# Changes to a nanobody directed at a penicillinase repressor

The target is the penicillinase repressor from Butyrivibrio, possibly a single domain of it.

Target sequence: MTKEEMLPSESEWMIMETLWRCGHDLTSAQICDKLPKSSTMTQRMVRVLINRLCKKGMLTYTIDPDDSRVYHYMPVKSREECRKAKSSAFAESFFEGNRLSAAFTLLDTGNLSDDQIKELENILSRAKKNK

Starting nanobody (VHH), numbered sequentially along the chain: QVQLQESGGGLVQPGGSLRLSCAASGLTSDDYDMSWYRQAPGKERELVATTLSVGGQTQYADSVKGRFTISRDNAKNTVSLQMNSLKPEDTAVYYCNLNELLDGDTESYWGQGTQVTVSS

Predicted structure:
Amino acid sequence: MTKEEMLPSESEWMIMETLWRCGHDLTSAQICDKLPKSSTMTQRMVRVLINRLCKKGMLTYTIDPDDSRVYHYMPVKSREECRKAKSSAFAESFFEGNRLSAAFTLLDTGNLSDDQIKELENILSRAKKNK
Amino acid sequence: QVQLQESGGGLVQPGGSLRLSCAASGLTSDDYDMSWYRQAPGKERELVATTLSVGGQTQYADSVKGRFTISRDNAKNTVSLQMNSLKPEDTAVYYCNLNELLDGDTESYWGQGTQVTVSS
Repeated sequence: MTKEEMLPSESEWMIMETLWRCGHDLTSAQICDKLPKSSTMTQRMVRVLINRLCKKGMLTYTIDPDDSRVYHYMPVKSREECRKAKSSAFAESFFEGNRLSAAFTLLDTGNLSDDQIKELENILSRAKKNK
Repeated sequence: QVQLQESGGGLVQPGGSLRLSCAASGLTSDDYDMSWYRQAPGKERELVATTLSVGGQTQYADSVKGRFTISRDNAKNTVSLQMNSLKPEDTAVYYCNLNELLDGDTESYWGQGTQVTVSS
């Protein structure tokens, strides 16, 4: 698997977000119940995607001490780690690794609020300190 | 069809050691988790130790941590449980469990059990 293939897909990301938001381990049934109402994923599809995430090193699990068929899943990678990896892969794939070009293209998609402009200024200030 | 063959049980004095073994045949997948459970007379079956296919991770019941070690030989599809510092409380029938992780489903298989008796 390439580095990009080792990252969560869009459907897998929904599962990761459910676990990150919850803050504790969940069974596959609990994950399925907590997906957005717009989701059409069956419990079987959820289990398939969970297994893929485990193979990608994104999730791990324990087996329920009272029921060997019940697995309790938890994230291995944080949301921030996965966001950084996805952003880096995006820049590599579409911008030849030029993160500035990628960032400008994303910013060019809409109007920025005053709060967003201030946050960008803070990001730039932090980047200046690291020189 | 998956079949599990357990071995290694027996009678041992407190403080002694035993090594249980469980060999799996008939697997259709490389993705499986193997566990040992035990059931003492009058008690419900409880998890003792698990070895996960993912990352080679292991899981132990609190009552056996530091005394028992689960290990796995993927080439032989065999799991072993090294049991040290055995106590009378460890007396139980020990069962091998295999969960075969099929795409979207899990199939669970059980061995017939092997008796471990810890008595002076």

All structures and binding outcomes described here are computed predictions, and none comes from an assay.

## S53→T

Against the target, S53→T makes for a worse predicted binder than the template (the best design so far, here the starting nanobody). Serine and threonine at this CDR2 position both only graze target Y61, but the mutant loses the salt bridge between binder D105 and target R44. The local contacts do not explain that loss. The template keeps S53.

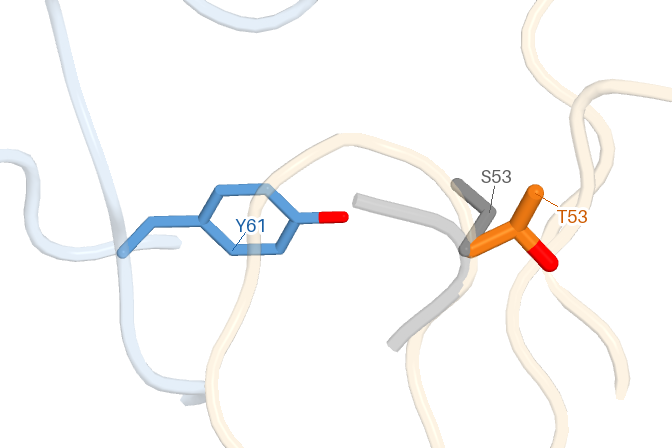
The S53→T change beside target Y61, with the old side chain in gray, the new one in orange and target residues in blue. Only one of the repeated predictions is pictured each time, with dashes for its possible hydrogen bonds; a bond that most other predictions lack is treated as absent in the text.

## D33→N

The D33→N mutant shows greatly reduced predicted binding. In the template, D33 of CDR1 hydrogen-bonds to and packs against target Y61 and Y71, whereas the mutant has no reliable pose. Asparagine is nearly the same size, so the loss probably reflects the value of a charged carboxylate as an acceptor for the two tyrosine hydroxyls. D33 stays.

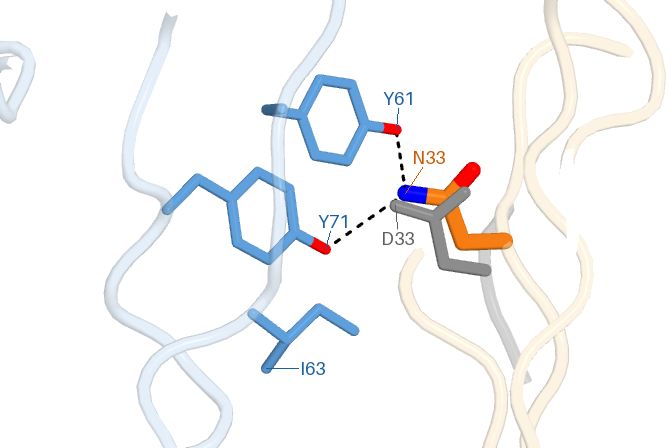
The D33→N change with target Y61, I63 and Y71.

## L101→I + D103→S

For predicted binding, L101→I + D103→S is beneficial. In CDR3, L101 packs on target Y71, while I101 only brushes N51, Y61 and Y71. S103 keeps the backbone hydrogen bond to target R44 but gives up the aspartate's packing on V48, and binder V54 loses its packing on target C54. These lighter contacts do not explain the gain, and neither change is tested alone. Both enter the template.

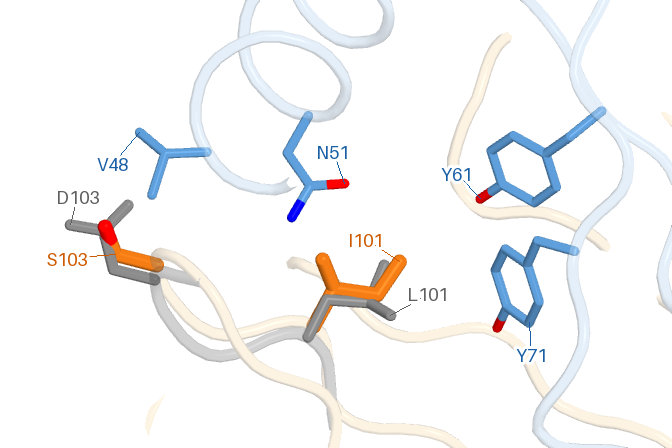
The L101→I and D103→S changes with target V48, N51, Y61 and Y71.

## S35→D

With S35→D, the binder is predicted to bind far less tightly. S35 of CDR1 makes only marginal contact with target I63, and the mutant cannot be placed reliably. A carboxylate may be costly next to this hydrophobic side chain and close to the binder's own D33. The change is dropped.

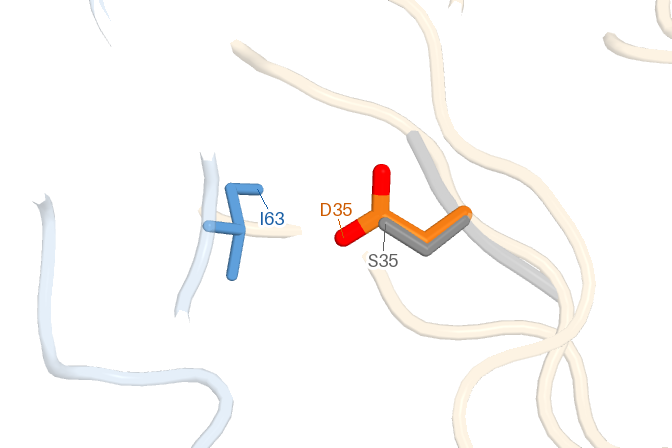
The S35→D change near target I63, with the mutant laid onto the template's pose.

## L52→I

L52→I makes for a better binder in the model. At this CDR2 position, leucine packs on target Y61 and I63, and isoleucine on Y61 alone. The gain therefore involves no added contact, although a β-branched hydrophobic side chain may fit the tyrosine better or steady the local backbone. I52 is carried forward.

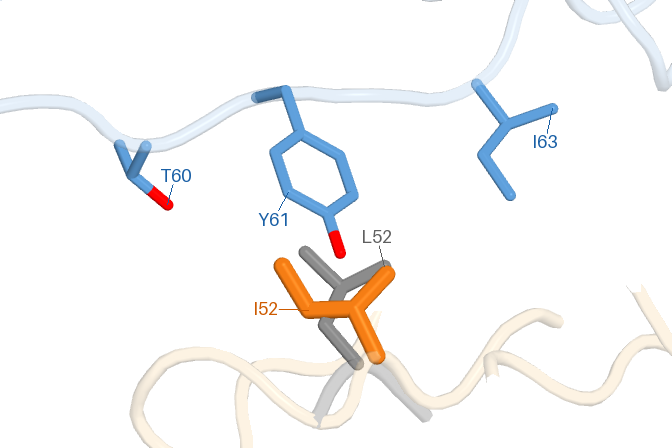
The L52→I change with target T60, Y61 and I63.

## G104→S

The G104→S mutant shows essentially unchanged predicted binding. Serine preserves the backbone hydrogen bond from this CDR3 position to target R47 and adds packing on R44. A small side chain seems to be accommodated beside the target helix without a clear benefit, and the template keeps glycine.

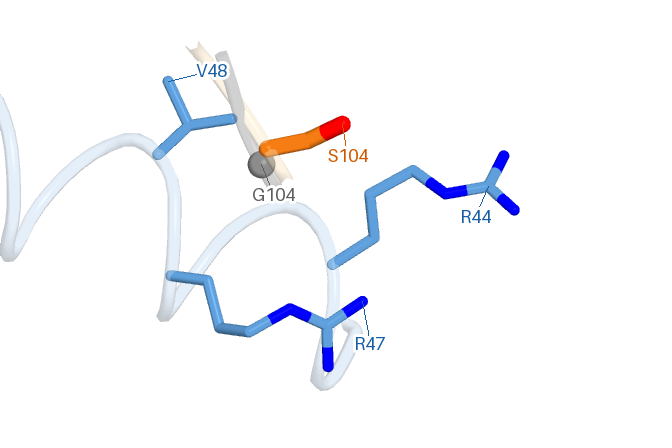
The G104→S change with target R44, R47 and V48.

## S53→G + Q59→I

For computed binding, S53→G + Q59→I is very harmful. In the template's CDR2, S53 grazes target Y61, while Q59 packs on T62 and hydrogen-bonds to the backbone of I63. No dependable pose emerges for the mutant. Isoleucine lacks glutamine's hydrogen-bonding amide and glycine may loosen the loop, so either could be responsible. Neither is kept.

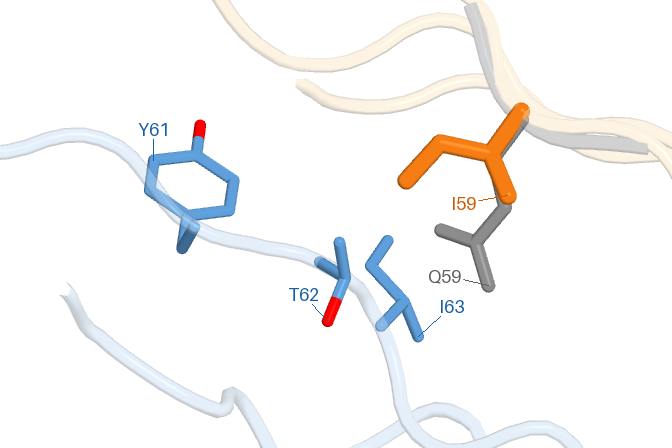
The Q59→I change with target Y61, T62 and I63, the mutant being laid onto the template's pose.

## L102→F

With L102→F, the binder is predicted to bind about as tightly as the template. The backbone of L102 in CDR3 hydrogen-bonds to target N51, which F102 merely skims, and binder I101 loses packing on target Y71. The aromatic ring gains no firm contact, and the lost interactions seem to matter little here. L102 stays.

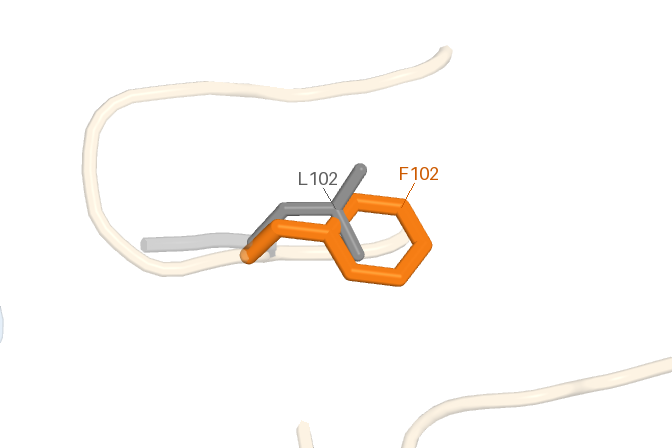
The L102→F change, with no target residue close enough to be drawn.

## I52→F + L102→Q

I52→F + L102→Q makes for a much worse predicted binder. F52 extends the packing from target Y61 to T62 and I63, but Q102 has no steady contact in place of the backbone hydrogen bond to N51. Binder L47 also loses packing on target P65, as does binder I101 on target Y71. The larger ring may displace neighboring parts of the interface, though its effect cannot be separated from that of Q102. The template is unchanged.

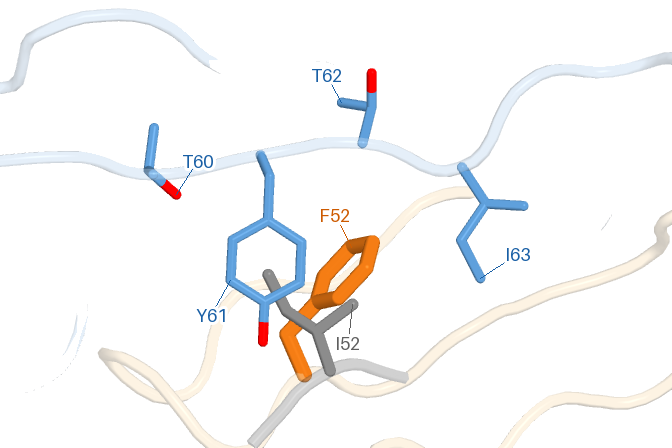
The I52→F change with target T60, Y61, T62 and I63.

## D33→R + V54→I

The D33→R + V54→I mutant shows sharply reduced binding in the model and has no reliable pose. In the template, D33 hydrogen-bonds to target Y61 and Y71, and V54 of CDR2 packs on Y61. Replacing a short acceptor with a long, positive donor is a plausible cause, in line with D33→N, but the extra bulk at position 54 may contribute. Both changes are discarded.

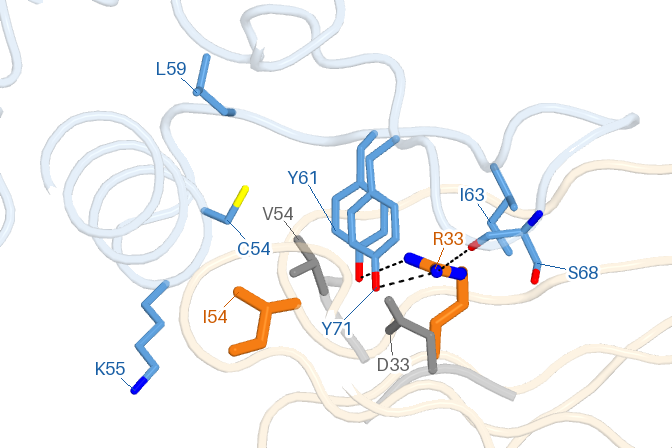
The D33→R and V54→I changes with target C54, K55, L59, Y61, I63, S68 and Y71.

## G104→N + S108→H

For predicted binding, G104→N + S108→H is strongly harmful. N104 lacks the backbone hydrogen bond to target R47 and sits only loosely against R44 and V48. H108 in CDR3 packs on target R69 as serine does, but binder I101 and framework W110 lose their packing on target Y71 and S68, respectively. The two larger side chains may together shift CDR3, and neither is retained.

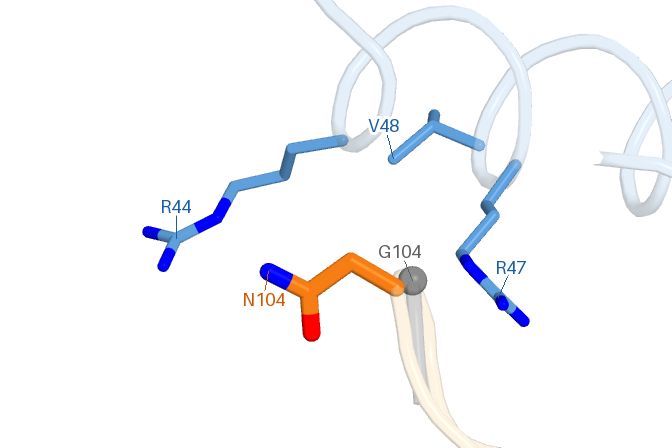
The G104→N change with target R44, R47 and V48.

## D33→E + S103→D

With D33→E + S103→D, the binder is expected to bind far less tightly. The template's D33 bonds to the two target tyrosines and S103 lightly touches target R44 and V48, but the mutant yields no trustworthy pose. Because D103 is compatible with a pose in the starting design, suspicion falls mainly on E33, whose extra methylene may misplace the carboxylate. The template stands.

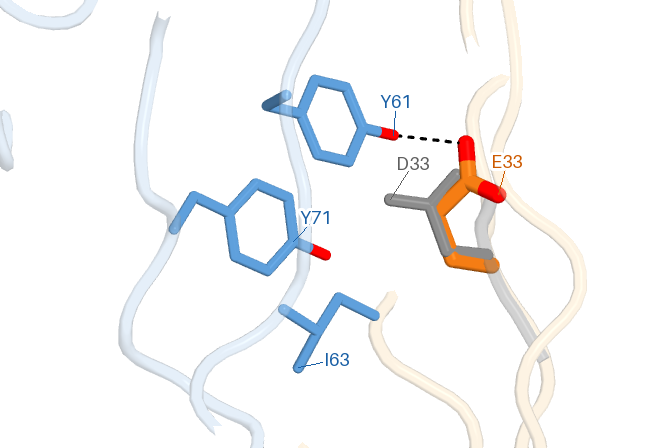
The D33→E change with target Y61, I63 and Y71.

## G55→N + T106→I

Against the target, G55→N + T106→I makes for a better predicted binder. Neither original residue has a steady contact, whereas N55 in CDR2 hydrogen-bonds to target T60 and I106 in CDR3 packs on Y71. Binder D31 also gains a hydrogen bond to target N51 and packing on K55. In exchange, binder I101 stops packing on target Y71, and binder G104 loses its backbone bond to target R47. An amide suits the threonine and an aliphatic chain suits the aromatic ring, so both changes may help. They join the template together.

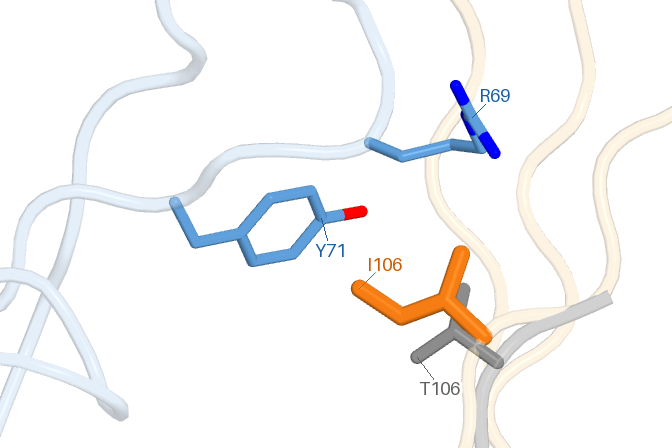
The T106→I change with target R69 and Y71.

## I52→W + N99→H

The I52→W + N99→H mutant shows much weaker predicted binding. In the template, I52 packs on target Y61, and N99 of CDR3 hydrogen-bonds to Y71 and the backbone of S68. The mutant adopts a different pose, with W52 on target R44 and H99 packed against T40 and M45 while hydrogen-bonding to T40. One or both rings probably fit the original site poorly. Neither change is adopted.

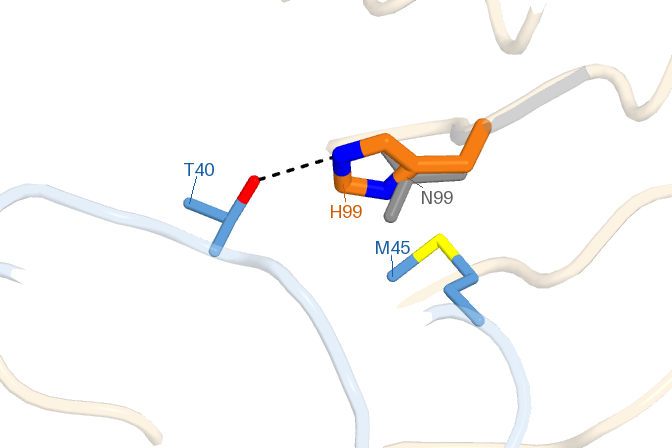
The N99→H change with target T40 and M45, the template being laid onto the new pose.

## I52→T

For modelled binding, I52→T is harmful. Threonine still packs on target Y61, and binder D33 gains packing on target Y71. Since threonine is also β-branched, branching alone seems insufficient, and the larger nonpolar surface of isoleucine probably matters against the tyrosine ring. I52 remains.

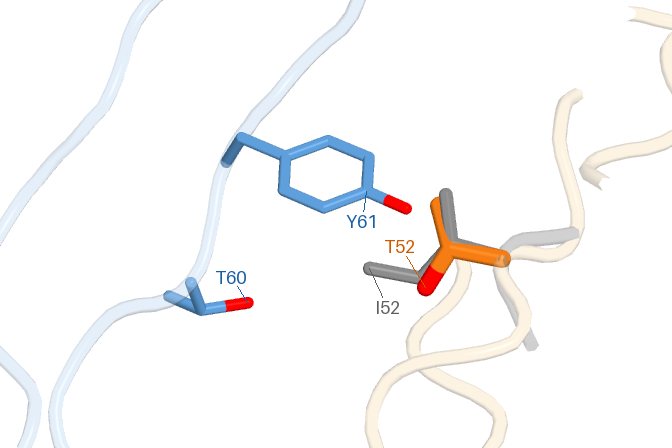
The I52→T change with target T60 and Y61.

## Q59→M + G104→V

With Q59→M + G104→V, the binder is predicted to bind less tightly. M59 keeps the packing on target T62 but loses the hydrogen bond to the I63 backbone, and V104, like glycine, makes only glancing contacts with the target helix. Binder D31 loses its hydrogen bond to target N51 and its packing on K55, and binder Q57 loses its bond to target T60. The missing amide at position 59 is a plausible cause, though V104 may share the blame. The template is kept.

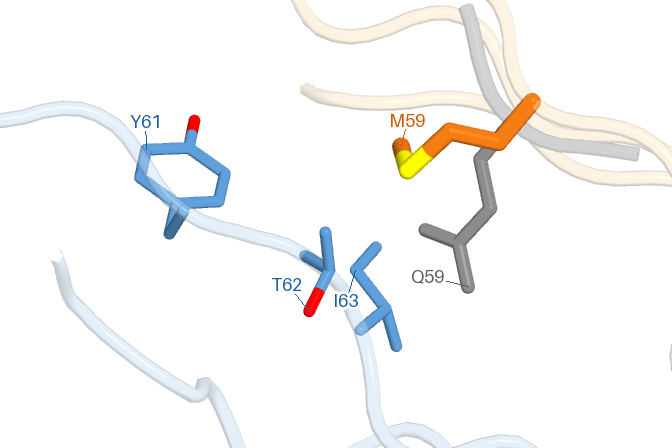
The Q59→M change with target Y61, T62 and I63.

## The final design and what the target favors

The best design carries L52→I + G55→N + L101→I + D103→S + T106→I. It is predicted to bind far better than the starting nanobody, and its interface is modelled with confidence.

Final sequence: QVQLQESGGGLVQPGGSLRLSCAASGLTSDDYDMSWYRQAPGKERELVATTISVNGQTQYADSVKGRFTISRDNAKNTVSLQMNSLKPEDTAVYYCNLNEILSGDIESYWGQGTQVTVSS

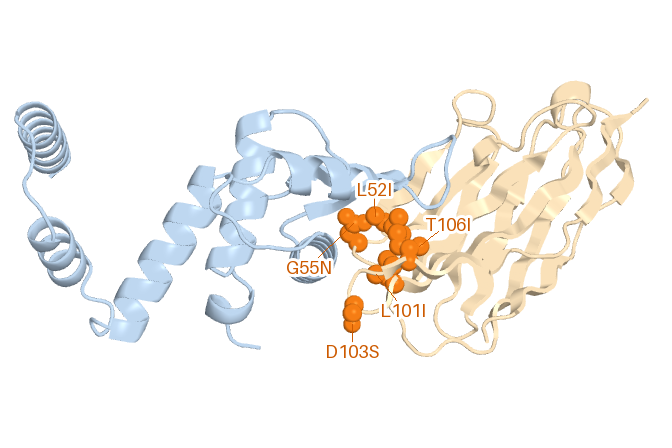
The final complex, with the target in pale blue, the binder in pale orange and the side chains that differ from the start as orange spheres.

The predictions favor an interface built around target Y61 and Y71. Binder position 33 calls for aspartate to hydrogen-bond with both, supported by the N99 amide at Y71 and the S68 backbone. Medium-sized aliphatic side chains supply the packing, with binder I52 and V54 on Y61 and I106 on Y71. At position 52, isoleucine is preferred to both leucine and threonine.

Along the target strand from T60 to I63, the favored design presents amides at binder positions 55, 57 and 59, the last bonding to the backbone. Acidic binder residues D31 and D105 pair with target K55 and R47, respectively, and framework Y37, L47 and W110 cover the target loop at P65 and S68, although none of these five positions is varied.

The predictions argue against replacing binder D33, placing an acid at 35 or putting threonine at 53. Aromatic rings at 52 or 99, hydrophobic replacements for Q59, and asparagine or valine at 104 also fare poorly, but only in paired changes that leave the cause uncertain. Phenylalanine at 102 and serine at 104 are tolerated without predicted gain.